# Reading the interface between a minibinder and a DUF1579 protein

The target is a DUF1579 domain-containing protein from a Planctomycetaceae bacterium: MKMMRLLILAAFLLTSATGFSNASAEDLSGAWKGTWSNSNNRHTGPLRGRFIALNDSQYRAIFRGRFFGILPFRYAVVLDAAEQEDGSIRLRGSTFVSRLYGTFDYDATVRDGHFESTYTSSRFEGTFSMDRRSTRRK

The starting design is a helical minibinder of 86 residues: DDNDLYVYFKMFMFAGYVEDIDDLEEMQEASKKFLKALEIMLKKYELSEETKERFAKYKSEVKENINSLEGLKKIYAEMKEELQKL

Computed backbone of the complex, before any changes:
Amino acid sequence: MKMMRLLILAAFLLTSATGFSNASAEDLSGAWKGTWSNSNNRHTGPLRGRFIALNDSQYRAIFRGRFFGILPFRYAVVLDAAEQEDGSIRLRGSTFVSRLYGTFDYDATVRDGHFESTYTSSRFEGTFSMDRRSTRRK
Amino acid sequence: DDNDLYVYFKMFMFAGYVEDIDDLEEMQEASKKFLKALEIMLKKYELSEETKERFAKYKSEVKENINSLEGLKKIYAEMKEELQKL
């Protein structure tokens, strides 16, 4: 007599591996467009973004926008990326701007082609909110 | 002053924008927007005399160098460094 018991736990891991890798790579690629806002004065304006992978866990985020509808700005910050259990990507980073403006802390989530971040410092706070742009031509 | 801080931050952020500009015509267009923004900020905010003097300095330097890519790059790089040290 011989009793064979098959434990099928590996199927769960295989399913997770095949679906996961493709979704994460595409969620940060491409051009992003949305708005910035400042909670201190309720001002808003256009924002564009791009994320450049530095390594497996860090991105250089490049943001461009306008003040008063005309004055362009650009800046970059390194964000540490961590995949969450629900498949979203959390991005966090800090940058020291100067003694006058202080350190800006960023805490963002990317989910379903949407980037949402807070930014905070000793004197400023607000949000960045962007969607990944379609690459289809019309 | 909060108004001074606010306008300095916008100028600092603009200085980052122009770092990537290597075309004179593109830099001239950005510089015209900067000059316009200085006028808007002077009308919108009550600014210290020191800040008004700093605006006049940058306005003059940009106008004097409007046809020089390297001149404009130098002006904005020096502006960025000044505004970080305040």

The site is largely a strand surface with neighboring loops, rich in hydrophobic residues such as the target's Phe67, Phe68, Leu71, Tyr101 and Phe124. Binder helix 1 lies across it, while helix 2 meets target residues 68 to 71.

All structures and binding effects here are computed, not measured. Each variant is built on and compared with the reference, the best design so far. Mutations always refer to the binder.

## Variant 1

Problem: Do F9V and K33W bring about stronger predicted binding than the starting design has?

Solution: No, predicted binding weakens. Phe9 in helix 1 rests against the target's Tyr101, Phe104 and Phe124. The shorter valine loses Phe104 and a backbone hydrogen bond to Tyr101. In helix 2, Trp33 meets target Ile70, which lysine only grazed, while binder Lys44 leaves target Phe68. An underfilled aromatic cluster is a plausible cause, though neither mutation is tested alone.

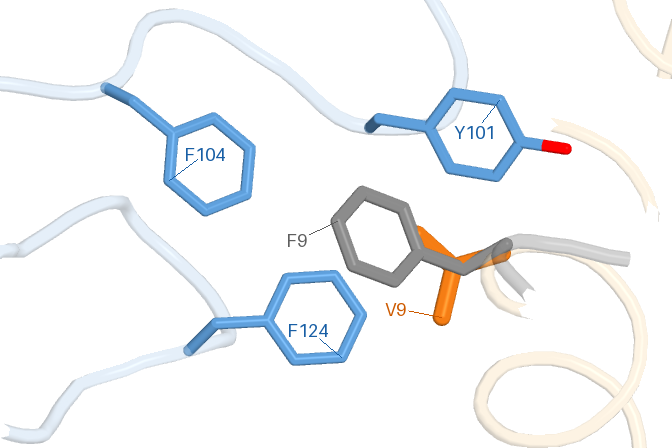
F9V is shown with the old side chain in gray, the new one in orange and target Tyr101, Phe104 and Phe124 in blue. Throughout, dashed lines are the polar contacts of just the one model drawn; the description keeps to bonds found in a majority of the models.

## Variant 2

Problem: Would the variant with F9L and M13F be predicted to bind better or worse than the reference?

Solution: Far worse, and it cannot be placed reliably on the target. In the reference, Met13 in helix 1 lies against target Phe67, Phe73 and Tyr75. A rigid ring may fit there less well than flexible methionine, and Leu9 gives up an aromatic face, but the new contacts are unknown.

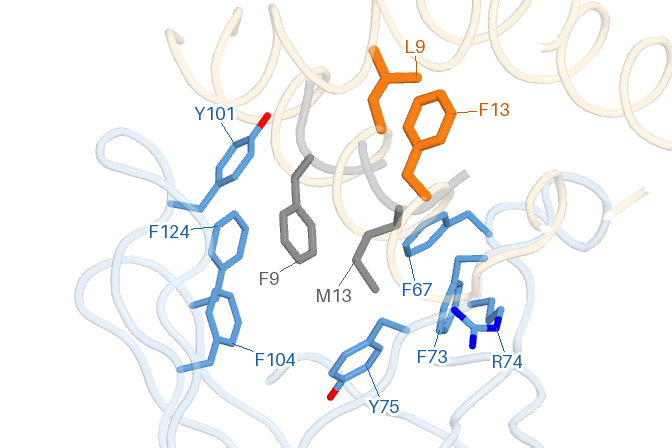
F9L and M13F are laid onto the earlier design's pose near target Phe67, Phe73, Tyr75, Tyr101 and Phe104.

## Variant 3

Problem: Do F34Y and Q84R give this binder better predicted affinity?

Solution: No, about equal affinity. Tyr34 in helix 2 touches target Leu71 as phenylalanine did, and Arg84 in helix 4 keeps glutamine's contact with target Ser98. Binder Lys44 leaves target Phe68. The added hydroxyl and charge find no new partner, which may explain the tie.

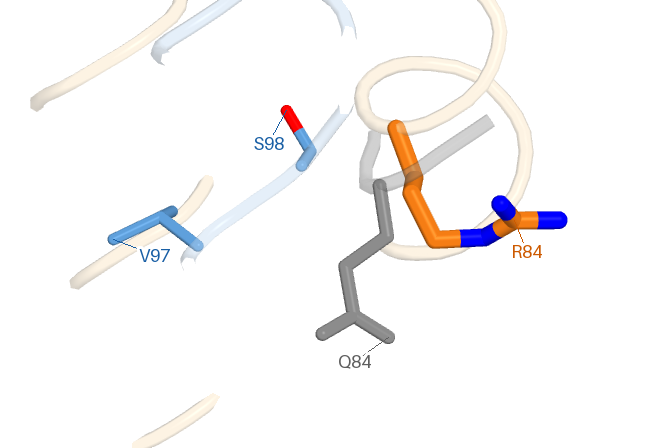
Q84R is shown beside target Val97 and Ser98.

## Variant 4

Problem: Is stronger binding expected from D20G and A37L?

Solution: No, predicted binding weakens greatly. Glycine removes the salt bridge between the binder's loop residue Asp20 and target Arg74. In helix 2, Ala37 touched only target Leu71, whereas leucine also reaches Phe68 and Ile70. Binder Tyr6 gains target Asn41, but Ile40 and Lys44 lose target Phe68, and Met13 loses Phe73. Leucine may wedge the surfaces apart, or the lost charge pair may be responsible.

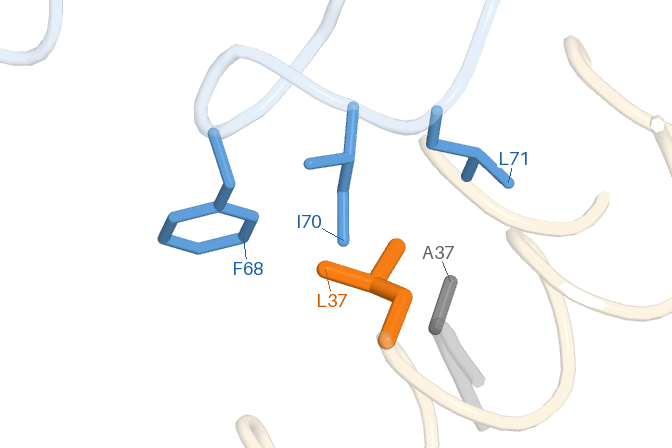
A37L is shown with target Phe68, Ile70 and Leu71.

## Variant 5

Problem: How would the variant with F34V and Q84E be expected to bind, relative to the reference?

Solution: Better, so it becomes the reference. Val34 and Glu84 keep their predecessors' contacts with target Leu71 and Ser98. Elsewhere, binder Lys10 gains a hydrogen bond to target His43 and Lys33 settles against target Pro72, while Lys44 leaves Phe68. The smaller valine may let the helices seat differently, but neither mutation can be credited alone.

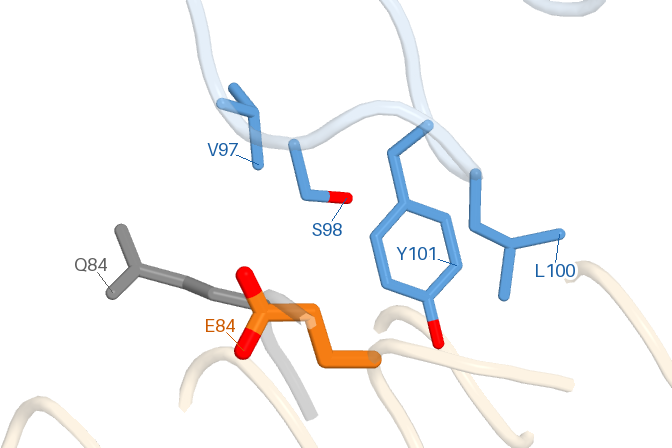
Q84E is shown with target Val97, Ser98, Leu100 and Tyr101.

## Variant 6

Problem: Does L5A improve the predicted affinity?

Solution: No, predicted affinity is poorer. Leu5, early in helix 1, nestles among target Leu100, Tyr101, Arg123 and Phe124. Alanine loses Leu100 and only skims the rest. Binder Tyr6 gains hydrogen bonds to target Asn41 and His43, but those from Lys10 to His43 and Leu83 to Tyr101 disappear. This patch appears to need a larger nonpolar side chain.

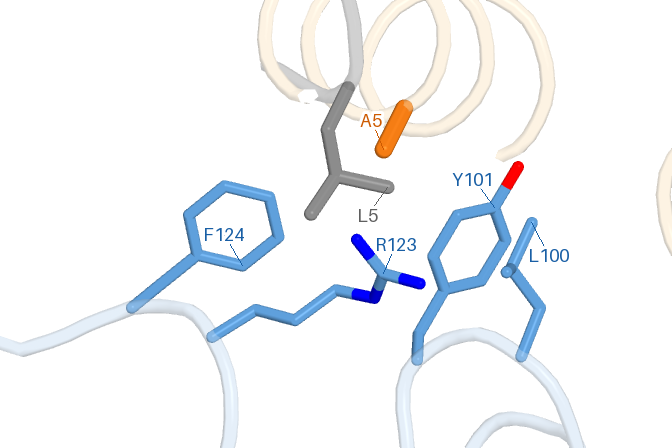
L5A is shown among target Leu100, Tyr101, Arg123 and Phe124.

## Variant 7

Problem: Do K36L and E84L bring about stronger modelled binding?

Solution: No; modelled binding roughly matches the reference. Leu36 in helix 2 touches target Ile70, as lysine did. Leu84 only brushes target Val97 and Ser98, and binder Lys10 loses its bond to target His43. Making these positions nonpolar seems to bury little extra surface.

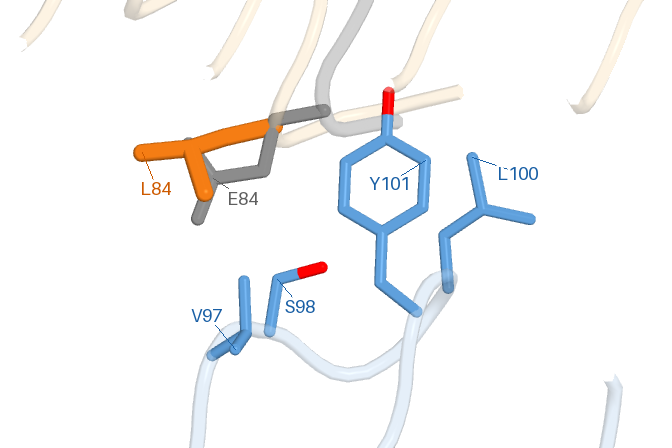
E84L is shown with target Val97, Ser98, Leu100 and Tyr101.

## Variant 8

Problem: Would the K10H variant be predicted to bind better or worse than the reference?

Solution: Worse. Histidine keeps this helix 1 position against target Phe67 and Phe68 but lacks lysine's hydrogen bond to His43. Binder Tyr6 picks up His43 and Phe68, while Leu83 loses its backbone bond to target Tyr101. A stiff, polar ring may sit awkwardly beside the phenylalanines.

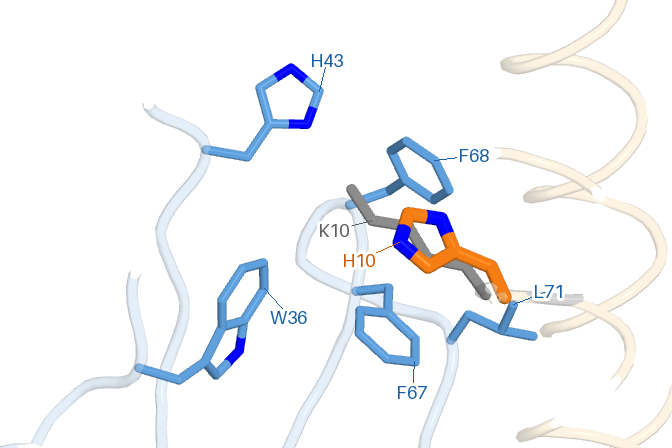
K10H is shown near target Trp36, His43, Phe67 and Phe68.

## Variant 9

Problem: Do Y17K and L83P give better predicted affinity than the reference has?

Solution: No, it is far poorer, and no trustworthy complex emerges. In the reference, Tyr17 in helix 1 covers target Pro72, Phe73 and Arg74, and Leu83 makes a backbone hydrogen bond with target Tyr101. Lysine would put a positive charge near Arg74, and proline could distort helix 4. Either might be the cause.

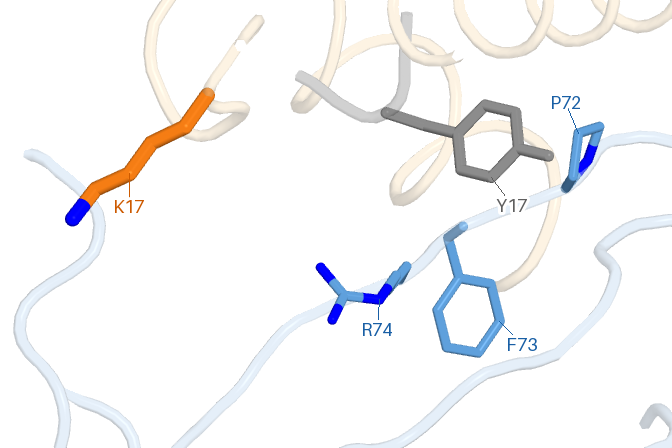
Y17K is laid onto the earlier design's pose beside target Pro72, Phe73 and Arg74.

## Variant 10

Problem: Are K10Q and K85R expected to strengthen binding?

Solution: No; predicted binding stays about level. Gln10 keeps target Phe67 and Phe68 without bonding to His43, and position 85 in helix 4 has no lasting contact before or after. Binder Tyr6 gains target His43, Phe12 gains Ser98, and Phe9 gains a backbone bond to Tyr101. Lysine's hydrogen bond therefore looks replaceable.

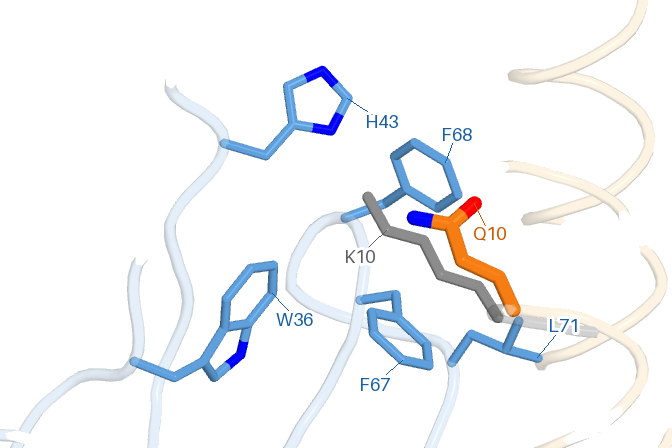
K10Q is shown near target Trp36, His43, Phe67 and Phe68.

## Variant 11

Problem: Would the variant with L5I and G16N bind better or worse in the model?

Solution: Better, and it becomes the reference. Ile5 keeps target Leu100, Tyr101 and Arg123 but drops Phe124. Position 16 in helix 1 makes no steady contact as either residue. The contacts do not explain the gain. Replacing flexible glycine might steady the helix, or isoleucine might fit more snugly.

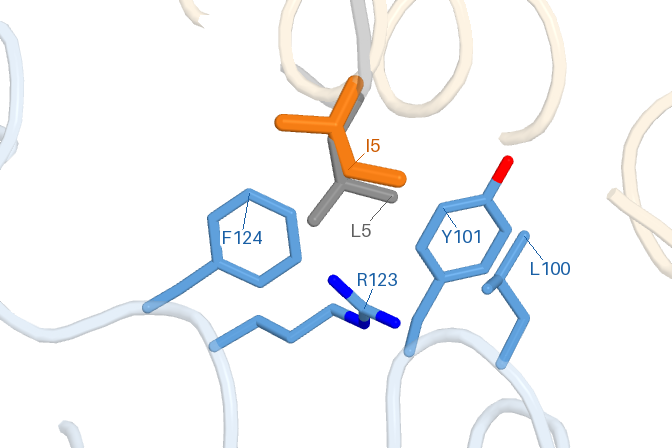
L5I is shown among target Leu100, Tyr101, Arg123 and Phe124.

## Variant 12

Problem: Does K10A give this binder better predicted affinity?

Solution: Yes, better affinity, making this the new reference. Alanine gives up the bond to target His43 yet still touches Phe67 and Phe68. Binder Tyr6, one turn away, now lies against all of these, though it leaves target Asn40. Binder Ile40 and Glu84 lose target Phe68 and Ser98, respectively. Since histidine fared worse and glutamine tied, the likely advantage is a small, helix-favoring side chain that leaves room for Tyr6.

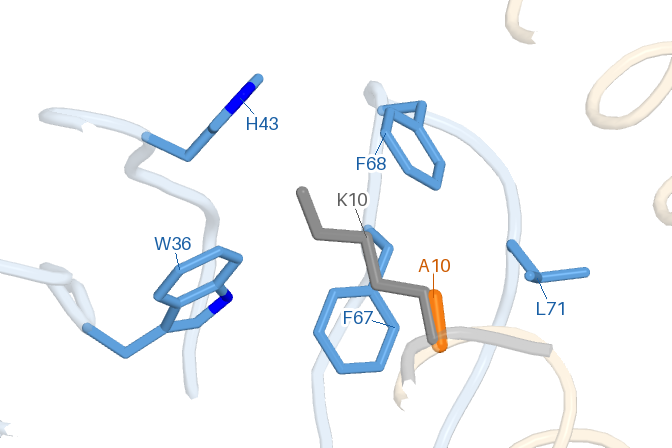
K10A is shown near target Trp36, His43, Phe67 and Phe68.

## Variant 13

Problem: Do M13V and K33F bring about stronger predicted binding?

Solution: No, predicted binding is much weaker. Met13 now spans target Phe67 and Tyr75, and valine trades Tyr75 for Phe73. Phe33 keeps target Pro72 but loses lysine's contact with Ile70. Both long, flexible chains may reach surfaces that their replacements cannot, though their separate effects are unknown.

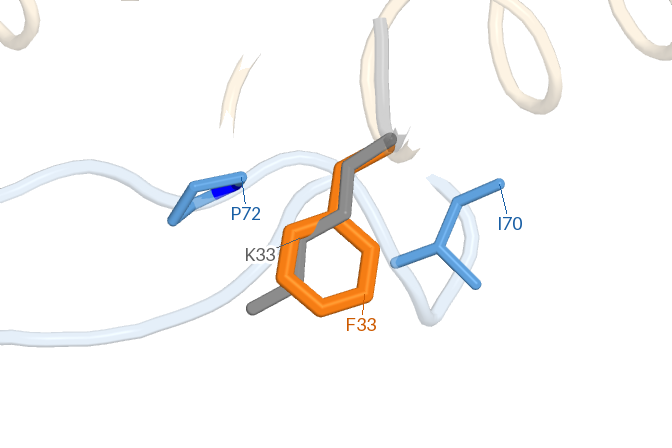
K33F is shown beside target Ile70 and Pro72.

## Variant 14

Problem: Would the variant with Y6L and F14P be expected to bind better or worse than the reference?

Solution: Far worse, with no dependable binding geometry. In the reference, Tyr6 touches target Asn41, His43, Phe67, Phe68 and Phe124, while Phe14 covers target Leu71 and Pro72. The variant loses both rings, and proline, lacking a backbone NH, probably disrupts the middle of helix 1.

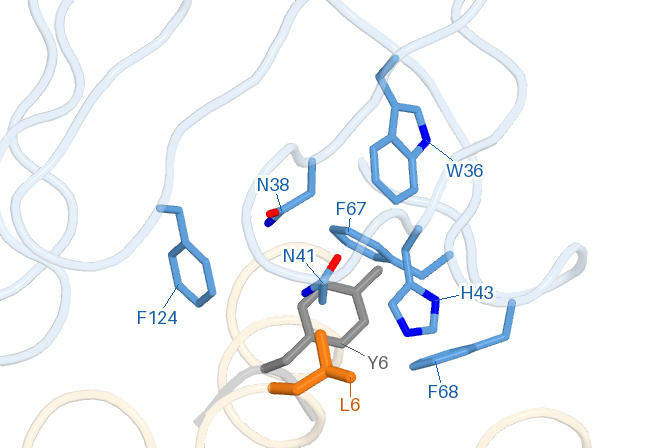
Y6L is shown with target Asn41, His43, Phe67, Phe68 and Phe124.

## Variant 15

Problem: Does Y6K raise the predicted affinity?

Solution: No, predicted affinity falls. Lysine only grazes target Asn41 and Phe124, and loses His43, Phe67 and Phe68. This lone mutation suggests that tyrosine's broad ring suits the aromatic surroundings better than a thin, charged chain does.

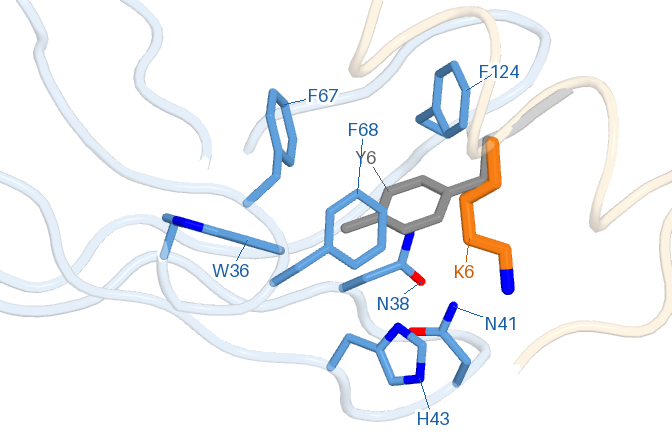
Y6K is shown with target Asn41, His43, Phe67, Phe68 and Phe124.

## Variant 16

Problem: Do M13Y and K33W produce stronger modelled binding?

Solution: No, modelled binding drops sharply. Tyr13 keeps target Tyr75 and gains Phe73 and Val97, but abandons Phe67. Trp33 keeps target Pro72 and loses Ile70, while binder Tyr6 loses target Asn41. The bulky rings may shift the fit. Every replacement of Met13 or Lys33 has fared badly, but always alongside another mutation.

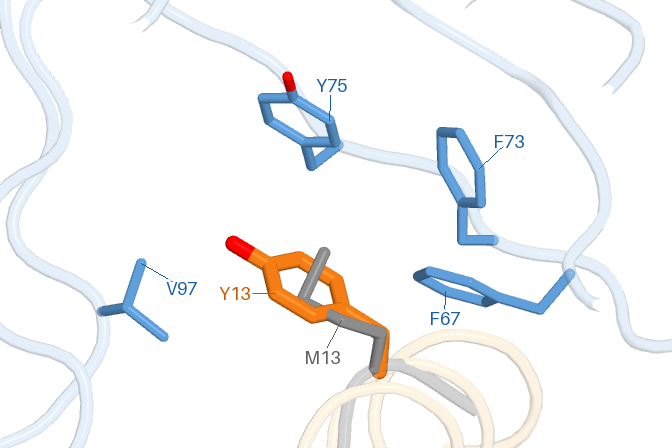
M13Y is shown among target Phe67, Phe73, Tyr75 and Val97.

## Variant 17

Problem: Would the variant with F14Y and A37P be predicted to bind better or worse than the reference?

Solution: Far worse. Tyr14 retains target Leu71 and Pro72, and Pro37 adds Ile70 to alanine's contact with Leu71, while binder Lys33 loses Ile70. Such small contact changes do not explain the drop. Proline may strain helix 2, or the new hydroxyl may be poorly accommodated.

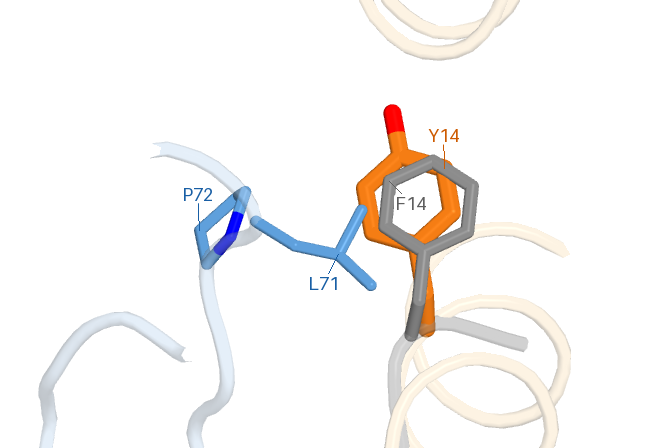
F14Y is shown beside target Leu71 and Pro72.

## What this target wants from a binder

The best design is variant 12, which carries L5I, K10A, G16N, F34V and Q84E: DDNDIYVYFAMFMFANYVEDIDDLEEMQEASKKVLKALEIMLKKYELSEETKERFAKYKSEVKENINSLEGLKKIYAEMKEELEKL

Its interface is modelled with confidence, and it is predicted to bind far better than the starting design.

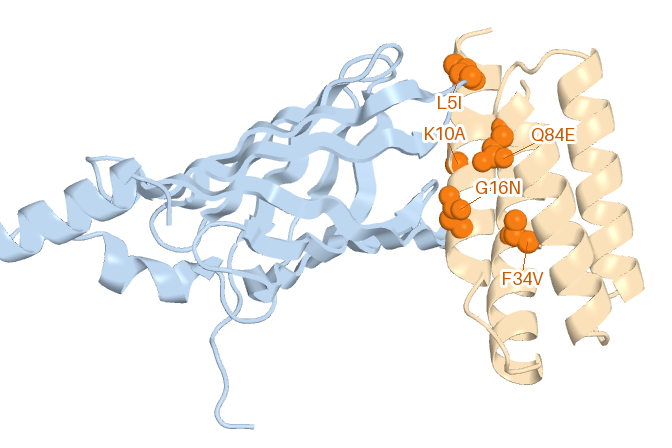
The whole final complex is shown with the target in pale blue, the binder in pale orange and the side chains that differ from the start as orange spheres.

The predictions favor a largely hydrophobic face on binder helix 1. Single mutations support a sizeable aliphatic residue at position 5 against target Leu100 and Tyr101, tyrosine at 6 against His43, Phe67 and Phe68, and alanine beside it at 10. Paired mutations suggest, less firmly, keeping Phe9 against target Tyr101 and Phe104, flexible Met13 against Phe67 and Tyr75, and Phe14 and Tyr17 along target residues 71 to 74. Binder Tyr8 and Phe12 also engage target Tyr101 but were never varied.

On helix 2, the predictions favor retaining Lys33 and compact residues at 34 and 37, facing target Ile70, Leu71 and Pro72. Positions 36, 84 and 85 appear more tolerant. They argue against alanine at 5, lysine at 6 and histidine at 10. With less certainty, they also discourage rings at 13 or 33, prolines within helices, and enlarging Ala37 while removing Asp20.